The target is the PRC barrel domain of ribosome maturation factor RimM from Rhodococcus jostii.

Target sequence: PDEFYDHELEGLSVRLADGTEVGTVIEVLHSAAGELLSIRRAGDQSGELLVPFVAAIVTSVSVADGVALIDPPEGL

Starting antibody Fv, numbered sequentially along each chain: VH: EVQLVQSGAEVKKPGSSVKVSCKASGGNFRYFAISWVRQAPGQGLEWMGGIFVAYGIPNYAQKFQGRVTITADESTSTAYMELSSLRSEDTAVYYCARGYLYEWSLFLSWGQGTLVTVSS VL: NFMLTQPHSVSESPGKTVTISCTRSSGSTGDLDAYWYQQRPGSAPTTVIYRNNERPSGVPDRFSGSIDSSSNSASLTISGLKTEDEADYYCQSFDIGHIEAVFGGGTKLTVL

Structure prediction before any mutation:
Amino acid sequence: PDEFYDHELEGLSVRLADGTEVGTVIEVLHSAAGELLSIRRAGDQSGELLVPFVAAIVTSVSVADGVALIDPPEGL
Amino acid sequence: EVQLVQSGAEVKKPGSSVKVSCKASGGNFRYFAISWVRQAPGQGLEWMGGIFVAYGIPNYAQKFQGRVTITADESTSTAYMELSSLRSEDTAVYYCARGYLYEWSLFLSWGQGTLVTVSS
Amino acid sequence: NFMLTQPHSVSESPGKTVTISCTRSSGSTGDLDAYWYQQRPGSAPTTVIYRNNERPSGVPDRFSGSIDSSSNSASLTISGLKTEDEADYYCQSFDIGHIEAVFGGGTKLTVL
């Protein structure tokens, strides 16, 4: 799989493909199903998002640029 | 609006298992997070676990790890909770609750509850 | 895991305002996000507040929620109390480290 350490993912700016800011990764959670990104929403929006760290949803990760792009299914 | 309809009440003996169903209507079931919450008589709410339907993989409260199994069937828009090795203290009303795929803690819709009575 | 502590009961007269507290145990980190549920006797819970201060459709605006980060607590405030508000109220938050929802013990509201 794509091999990233937790600390490389923590702090990444999470955006949609069109550049829309979603939030910031605050933690990588390790479940029996695999990893989830815990994301603090941008701005003053409340609530944390838990996004599965799978290629179908997280379409690119650039540690150098500090950005992860997501293409979530409906309901985000 | 999303509605959740649960299976009927059950009477069980200690040591057996119970499987409660939760059928969803409205919305897109694939994108739900379904949680199970129980309430013993005269007691408060207790989260047991939940499932992100799209991924088919659940997460369980530590207290119930090893005794609870939560599944979902997209073809029937139905989630299930099975609790094994039943004891009298498992007597409770069992609720399913629905949030969105990405929000475990969000319970916007609740089922009507299923009373499970465990008695000898 | 953290705990959420609520008063066992509160009471107040019709027309008045009540506040129900929900305090997260010490040593917890991260932002507190609180959710509130009303449960009338014999009924399933219904959601009255989500994400600290949002109301689902149909919940009157006399129900409000707030967070006090300095005291690590959330509050549900019900103004203009009506006799139909008599119910049990539960707060709930999410333990992200254990991927678990955590409920408070519940508060019985009596409207006299």
């Amino acid at each position: 799989p794509d091999e990233f350490y937790d600390h490389e993912l923590e702090g990444l700016s999470v955006r949609l493909a069109d550049g829309t800011e979603v939030g910031t990764v605050i933690e990588v959670l390790h479940s029996a199903a695999g990893e989830l990104l815990s994301i603090r929403r941008a701005g003053d929006q409340s609530g944390e998002l838990l996004v599965p760290f799978v290629a179908a949803i997280v379409t690119s990760v650039s540690v150098a640029d500090g950005v992860a792009l997501i293409d979530p299914p409906e309901g985000l | 609006e999303v509605q959740l309809v649960q299976s009927g009440a059950e009477v069980k003996k200690p040591g057996s298992s119970v499987k409660v169903s939760c059928k969803a209507s409205g919305g897109n079931f694939r994108y739900f997070a379904i949680s199970w919450v129980r309430q013993a008589p005269g007691q408060g709410l207790e989260w047991m676990g939940g499932i992100f339907v799209a991924y088919g993989i659940p997460n369980y409260a530590q207290k119930f790890q090893g005794r609870v199994t939560i599944t979902a069937d997209e073809s029937t828009s139905t989630a299930y909770m099975e609790l094994s090795s039943l004891r009298s203290e498992d007597t409770a009303v069992y609720y399913c609750a629905r949030g969105y795929l990405y929000e475990w803690s969000l319970f916007l819709s609740w089922g009507q509850g299923t009373l499970v009575t465990v008695s000898s | 895991n953290f705990m959420l502590t609520q008063p066992h009961s509160v009471s107040e007269s019709p027309g008045k305002t009540v506040t129900i507290s929900c305090t997260r145990s010490s040593g917890s980190t991260g932002d507190l996000d609180a959710y509130w549920y009303q449960q009338r006797p014999g009924s399933a819970p219904t959601t009255v507040i989500y994400r600290n201060n949002e109301r689902p459709s149909g919940v009157p605006d006399r129900f409000s929620g707030s967070i006090d980060s300095s005291s690590n607590s959330a509050s549900l405030t019900i103004s203009g109390l009506k006799t139909e508000d008599e119910a049990d109220y539960y707060c709930q938050s999410f333990d992200i480290g254990h991927i678990e929802a955590v409920f408070g013990g519940g508060t019985k509201l009596t409207v006299l």

Every structure and binding effect described here is computed rather than measured.

## Variant 1

Applied together, light Asp31Pro, Ile96Val and Ile99Leu are predicted to be roughly neutral for binding. In the parent sequence, meaning the best design so far, light Asp31 forms a salt bridge with target Arg40, both isoleucines rest on target Leu29, and light Ile99 also reaches target Ser31. The variant cannot be placed reliably on the target, so contacts cannot explain the result. The starting design stays.

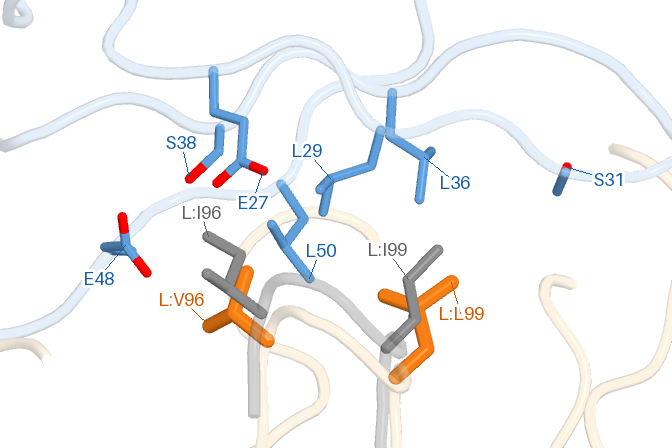
Light Ile96Val and Ile99Leu near target Leu29, Ser31 and Leu50, with old side chains gray, new ones orange and target residues blue. Only one of the repeated predictions is pictured each time, with dashes for its possible hydrogen bonds; the text goes by what most predictions agree on, which may be fewer bonds.

## Variant 2

The heavy Tyr31Ser variant is predicted to engage the target far more strongly than the parent sequence. The CDR-H1 tyrosine lies against target Pro73 and Glu74, whereas serine only grazes Glu74. Heavy Arg30 now forms a salt bridge with that glutamate, and heavy Leu101 packs against it. Removing the bulky ring probably gives better-suited neighbours access to the acid. Heavy Ser31 is carried forward.

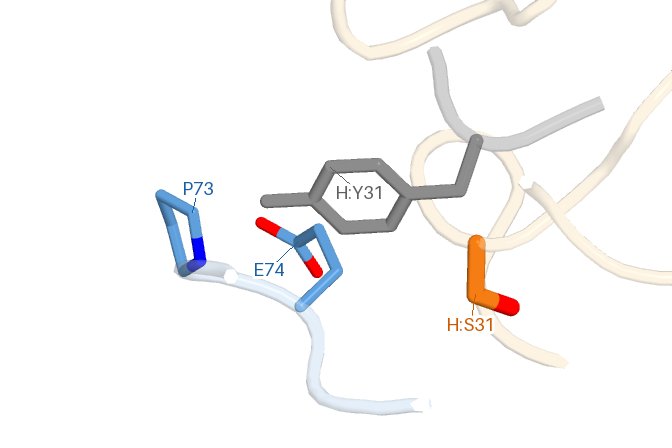
Heavy Tyr31Ser beside target Pro73 and Glu74.

## Variant 3

With heavy Pro58Ala and light Phe94Leu, predicted affinity comes out about even with the parent sequence. Leucine in CDR-L3 keeps the phenylalanine's hydrophobic contact with target Leu50, which suggests the ring is dispensable. In CDR-H2, proline has no steady contact and alanine only brushes target Ala33. Neither substitution is kept from this variant.

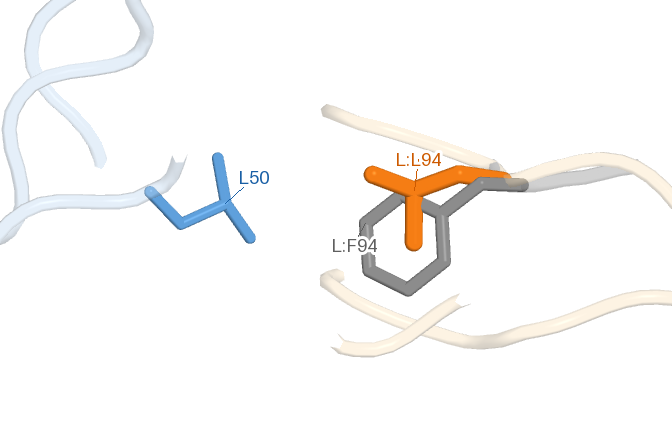
Light Phe94Leu beside target Leu50.

## Variant 4

By the model's reckoning, the heavy Phe52Met and Pro58Ala variant is a far stronger binder than the parent sequence. Phenylalanine in CDR-H2 hardly reaches target Leu50 and Pro52, while methionine settles against both, perhaps because a flexible chain follows this nonpolar surface better than a rigid ring.

Heavy position 58 has no steady contact before or after. That points toward methionine, but it is not tested alone, and losing proline could alter the loop. Both substitutions are carried forward.

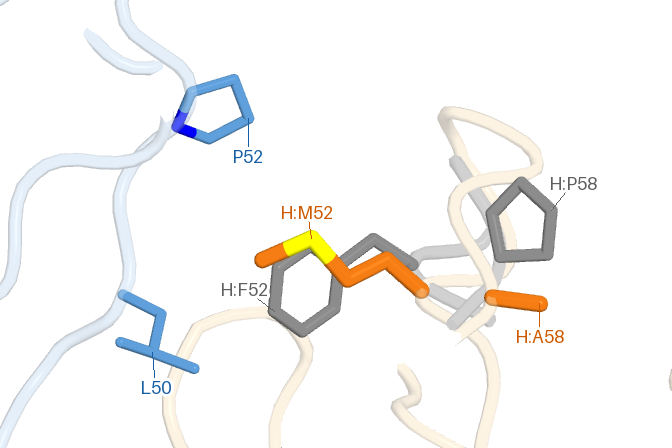
Heavy Phe52Met and Pro58Ala with target Leu50 and Pro52.

## Variant 5

Here the substitutions are heavy Ala54Tyr, heavy Glu103His and light Asn52Trp, and the result is a looser predicted binder than the parent sequence. Tyrosine extends the alanine's contact with target Glu74 to Pro73. However, histidine in CDR-H3 trades a salt bridge with target Arg41 for contact with Gly47, and tryptophan in CDR-L2 gives up a hydrogen bond to target Ser46. The lost polar pairings may outweigh the added packing. None is kept.

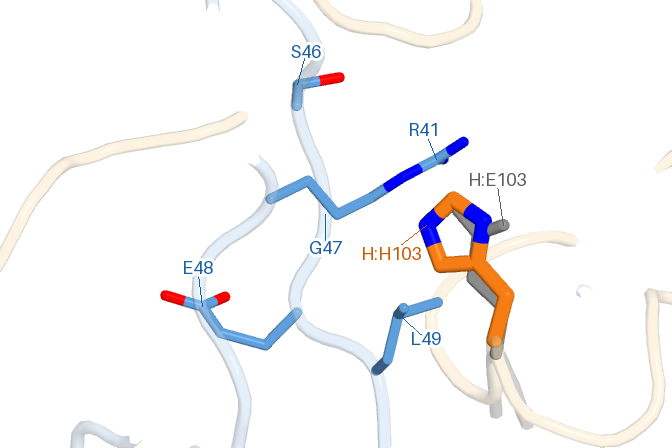
Heavy Glu103His with target Arg41 and Ser46 through Leu49.

## Variant 6

With light Gly30Arg, Ile96Val and Gly97Ser, modelled binding outperforms that of the parent sequence. Where glycine in CDR-L1 has no steady contact, arginine forms salt bridges with target Glu27 and Glu48. Serine in CDR-L3 turns a glancing contact with target Glu27 into a hydrogen bond, and valine rests on target Glu48 instead of Ser38 and Leu50. A positive charge and a hydroxyl plausibly suit this acidic patch, though their shares cannot be separated. All three are carried forward.

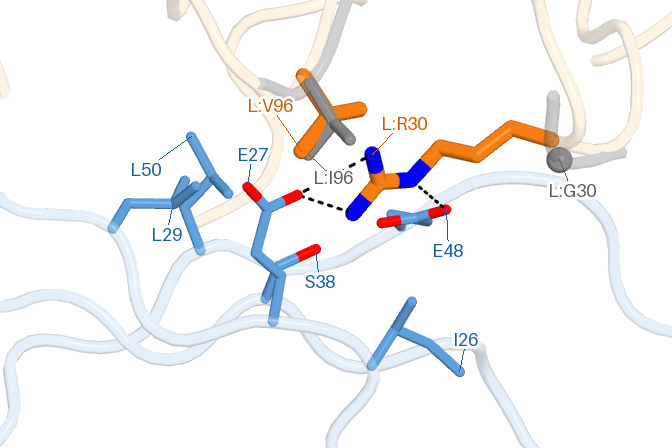
Light Ile96Val and Gly30Arg near target Glu27, Ser38, Glu48 and Leu50.

## Variant 7

Applied to this binder, heavy Arg30His, heavy Ile57Tyr and light Ser97Asn are predicted to be detrimental. Histidine hydrogen-bonds to target Glu74 but, being mostly uncharged, does not replace the arginine's salt bridge. Asparagine loses the serine's hydrogen bond to target Glu27. Tyrosine covers the same target residues as isoleucine, Ala33 and Pro52, so it seems to offer little compensation for weaker pairing with two acids. The parent sequence stands.

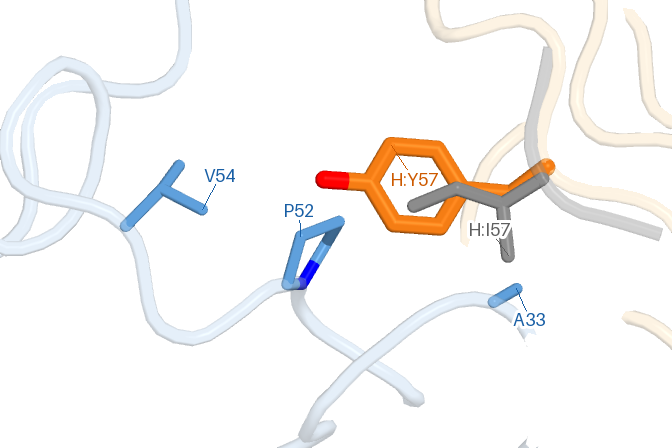
Heavy Ile57Tyr near target Ala33, Pro52 and Val54.

## Variant 8

The heavy Tyr55Phe and light Leu32Phe variant is expected to engage the target more strongly than the parent sequence. Without its hydroxyl, the CDR-H2 ring keeps target Pro52 and Ile57 and adds Pro73, all nonpolar partners. Heavy Tyr102 gains a hydrogen bond to the target Pro73 backbone, although several contacts with target Leu50 drop away. Light position 32 has no steady contact with either side chain, but could act indirectly. Both substitutions are carried forward.

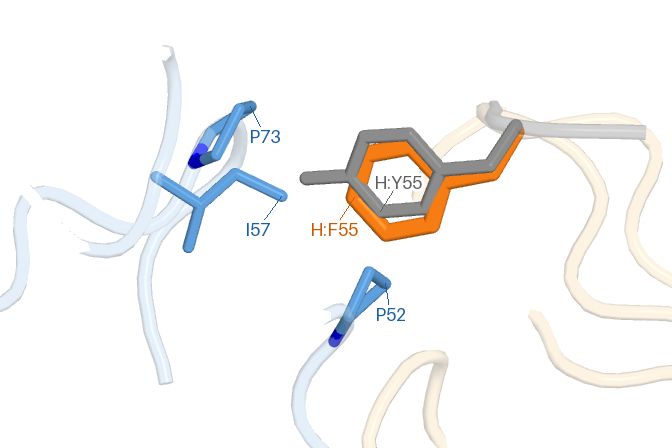
Heavy Tyr55Phe with target Pro52, Ile57 and Pro73.

## Variant 9

For light Asp33Gln with Val96Ile, computed affinity comes out behind the parent sequence. Glutamine preserves the aspartate's contact with target Ser46 and its hydrogen bond to the Gly47 backbone. Isoleucine packs against target Glu48, which valine only skims, while light Arg30 loses its packing there. These small shifts do not clearly explain the decline. Neither is kept.

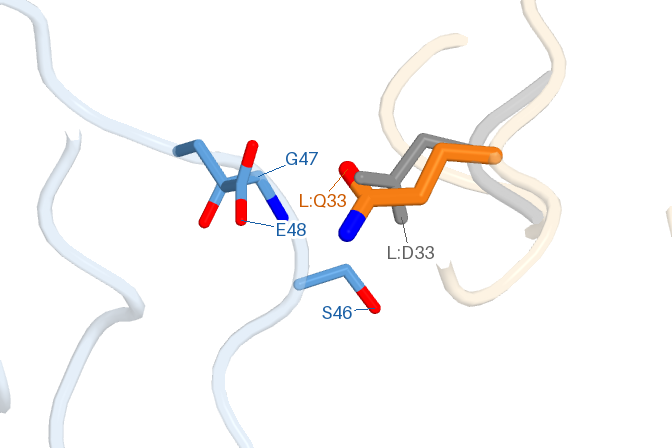
Light Asp33Gln beside target Ser46, Gly47 and Glu48.

## Variant 10

As modelled, the heavy Ala33Ser variant is about as good a binder as the parent sequence. Neither side chain at this CDR-H1 position makes steady contact, so the added hydroxyl apparently has no target partner. Heavy Tyr102 picks up target Leu49 without evident benefit, and alanine stays.

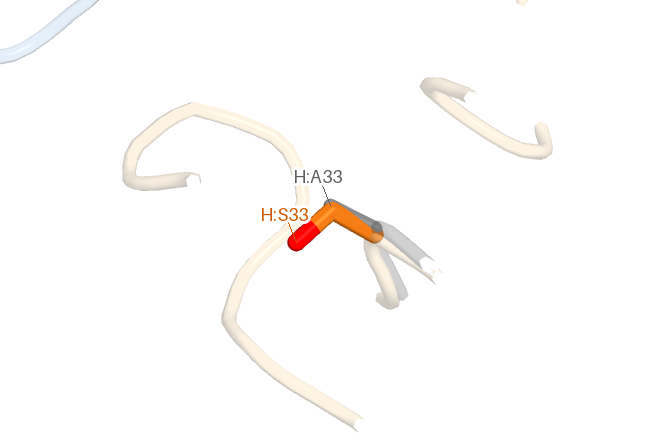
Heavy Ala33Ser, with no target residue close enough to be drawn.

## Variant 11

Heavy Glu103Tyr and light Arg30His are evaluated together, giving a slightly looser predicted binder than the parent sequence. Both exchange salt bridges for hydrogen bonds, tyrosine with target Arg41 and histidine with target Glu27 and Glu48. The tyrosine also lies along target Gly47 through Leu49, which may partly make up for the lost charge pairing. Neither is kept.

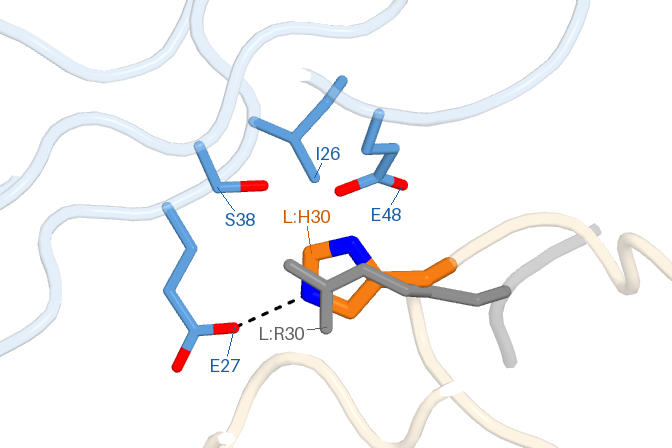
Light Arg30His near target Ile26, Glu27, Ser38 and Glu48.

## Variant 12

With heavy Glu103Gln, light Arg30Asp and light Val96Leu, predicted binding falls short of the parent sequence. Glutamine contacts target Leu49 but loses the salt bridge to Arg41. Aspartate removes the arginine's salt bridges and puts a negative charge near target Glu27, while light Asp31 now sits near target Glu48. Leucine's firmer contact with target Leu29 probably cannot offset this shift from attraction to repulsion. The parent sequence is unchanged.

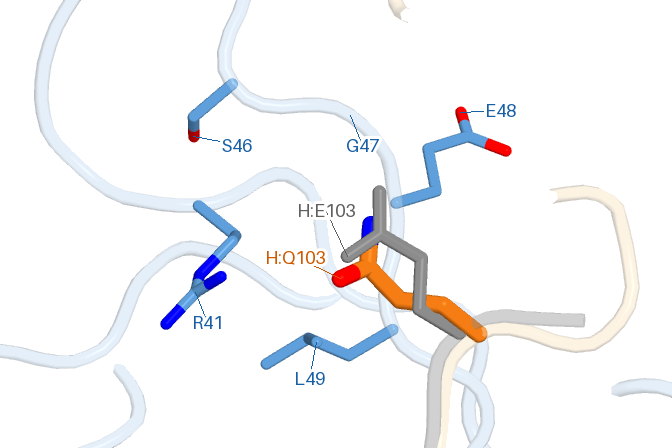
Heavy Glu103Gln with target Arg41 and Ser46 through Leu49.

## Variant 13

Heavy Asn59Ser and light Val96Trp are together predicted to be about neutral for binding. Serine loses only a faint contact with target Ser31. Tryptophan spreads over target Gly47, Glu48 and Leu50, where valine makes little contact, but light Arg51 and Asn52 let go of target Ser46. The gains and losses may cancel, and neither substitution is kept.

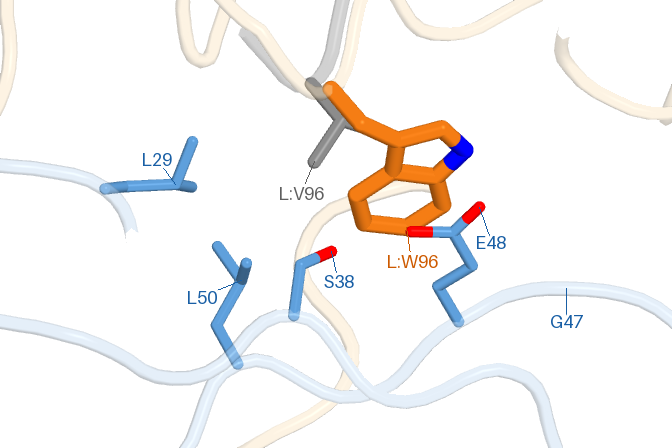
Light Val96Trp near target Gly47, Glu48 and Leu50.

## Variant 14

The light Arg30Tyr and Asp33His variant is computed to engage the target about as strongly as the parent sequence. The arginine's salt bridges disappear, but tyrosine hydrogen-bonds to target Glu27 and Ser38. Histidine keeps the aspartate's bond to the target Gly47 backbone and adds one to Glu48. Neutral donors therefore seem able to serve this acidic patch too. The parent sequence stays.

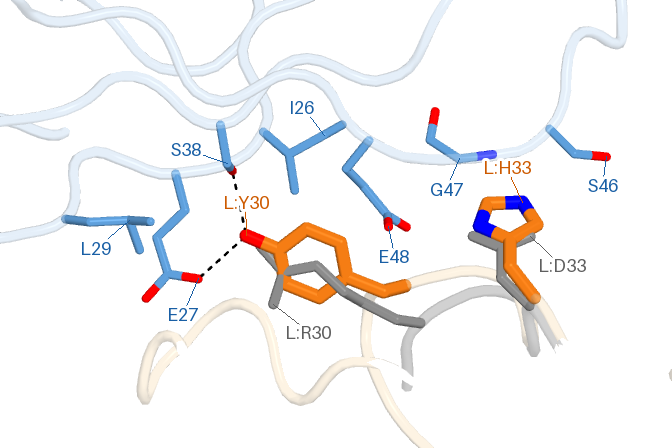
Light Arg30Tyr and Asp33His near target Glu27, Ser38, Gly47 and Glu48.

## Variant 15

For heavy Met52Tyr, heavy Trp104Pro and light Val96Met, predicted affinity comes out far behind the parent sequence. Tyrosine loses the packing on target Pro52 and only grazes Leu50, much like the earlier phenylalanine. Nearby, heavy Phe55 loses target Pro73 and heavy Ile57 loses target Pro52.

Proline still contacts target Leu50, but it is much smaller than tryptophan and could distort CDR-H3. Light Met96 firms up contact with target Leu29 and Glu48. Either heavy substitution is a plausible cause, and none of the three is kept.

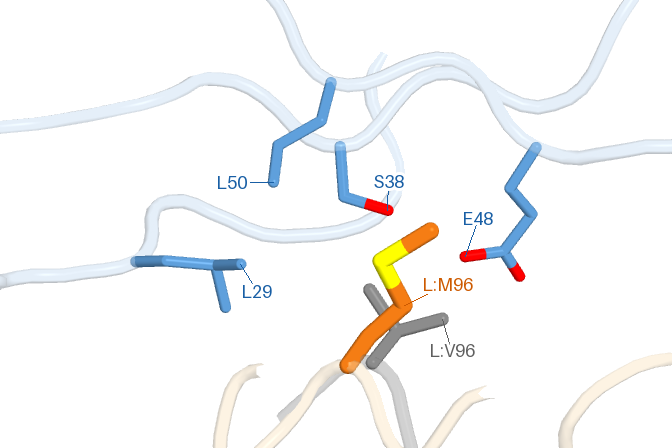
Light Val96Met near target Leu29, Ser38, Glu48 and Leu50.

## Variant 16

By the model's reckoning, the heavy Tyr102Phe and light Val96Gly variant is a weaker binder than the parent sequence. Phenylalanine retains the backbone hydrogen bond with target Leu50 and most of the ring's packing, but has no hydroxyl to offer the target Pro73 backbone. Glycine removes a side chain that makes only faint contacts. The missing hydrogen bond is a reasonable suspect, though a more flexible CDR-L3 could also contribute. Neither is kept.

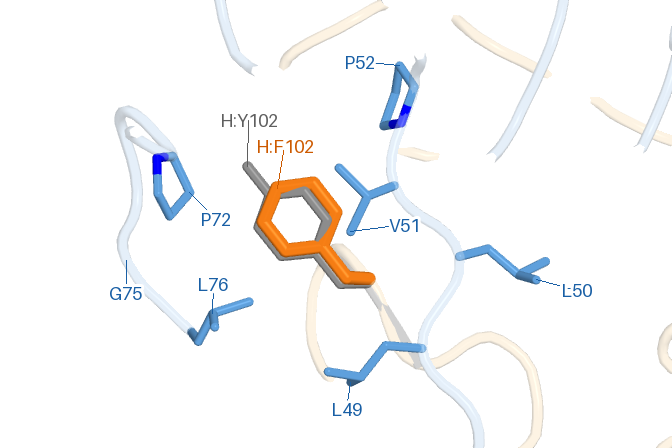
Heavy Tyr102Phe among target Leu50, Val51, Pro52, Pro72 and Leu76.

## Variant 17

Here light Arg30Asn is paired with light Tyr35Ser, and the result is predicted to bind about as tightly as the parent sequence. Asparagine gives up the salt bridges to target Glu27 and Glu48, serine loses a marginal contact with target Gly47, and light Phe94 regains target Leu50. The contacts do not readily explain the tie, which suggests that the arginine's salt bridges are not essential. The parent sequence stands.

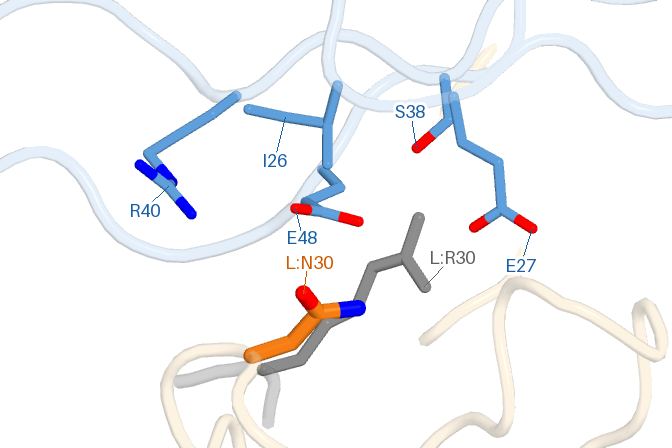
Light Arg30Asn near target Ile26, Glu27, Arg40 and Glu48.

## Variant 18

The heavy Phe55Trp variant underperforms the parent sequence in modelled binding. Tryptophan keeps target Pro52, Ile57 and Pro73 and adds Ala56. However, heavy Tyr102 shifts its hydrogen bond from the backbone of target Pro73 to that of Glu74, and light Ser97 loses its bond to target Glu27. The larger ring may nudge the rest of the interface out of position. Phenylalanine stays.

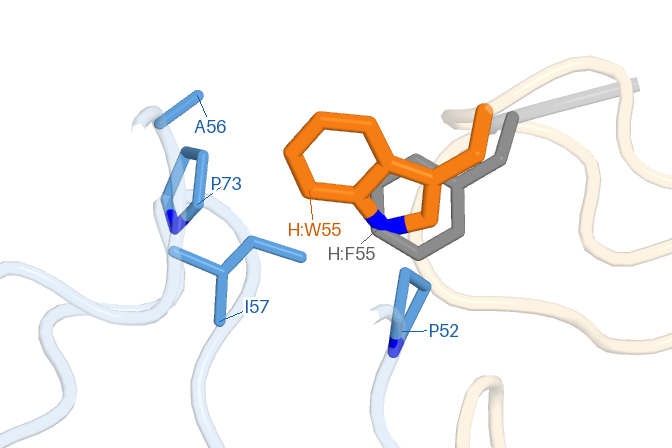
Heavy Phe55Trp with target Pro52, Ala56, Ile57 and Pro73.

## The resulting design

The best design is variant 8, predicted to bind far better than the start. It carries heavy Tyr31Ser, Phe52Met, Tyr55Phe and Pro58Ala, with light Gly30Arg, Leu32Phe, Ile96Val and Gly97Ser.

Final sequence: VH: EVQLVQSGAEVKKPGSSVKVSCKASGGNFRSFAISWVRQAPGQGLEWMGGIMVAFGIANYAQKFQGRVTITADESTSTAYMELSSLRSEDTAVYYCARGYLYEWSLFLSWGQGTLVTVSS VL: NFMLTQPHSVSESPGKTVTISCTRSSGSTRDFDAYWYQQRPGSAPTTVIYRNNERPSGVPDRFSGSIDSSSNSASLTISGLKTEDEADYYCQSFDVSHIEAVFGGGTKLTVL

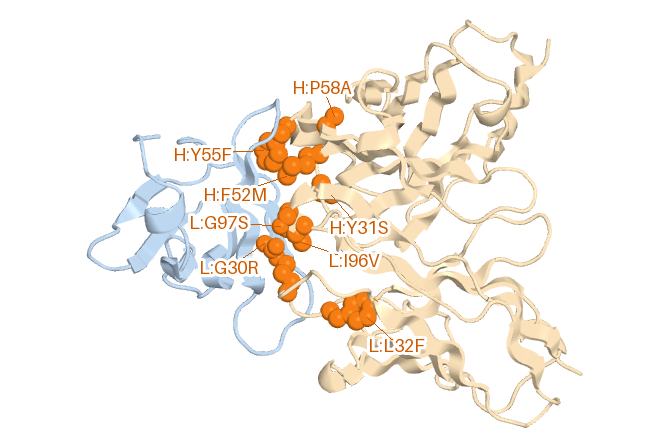
The final complex, with the target pale blue, the binder pale orange and side chains that differ from the start as orange spheres.

## What this target wants

The predictions favor a closely fitted hydrophobic centre around target Leu50, Pro52 and Pro73. Heavy Tyr102 anchors it with ring packing and hydrogen bonds to the target backbone, supported by heavy Met52, Phe55, Ile57 and Trp104. The favored designs have a flexible chain instead of a ring at heavy 52, and phenylalanine instead of tryptophan at heavy 55.

Around that centre, they favor complementary charges: heavy Arg30 for target Glu74, with a small residue at heavy 31 to leave room, and heavy Glu103 for target Arg41. Every variant that removes either charge falls behind, though always alongside other substitutions.

The light chain appears more tolerant. Near target Glu27 and Glu48, the predictions favor light Ser97 and accept arginine or some neutral hydrogen-bond donors at light 30, while extra bulk at light 96 shows no clear benefit. They argue against an acid at light 30, against losing the heavy Tyr102 hydroxyl, and against enlarging a side chain simply to touch more of the target.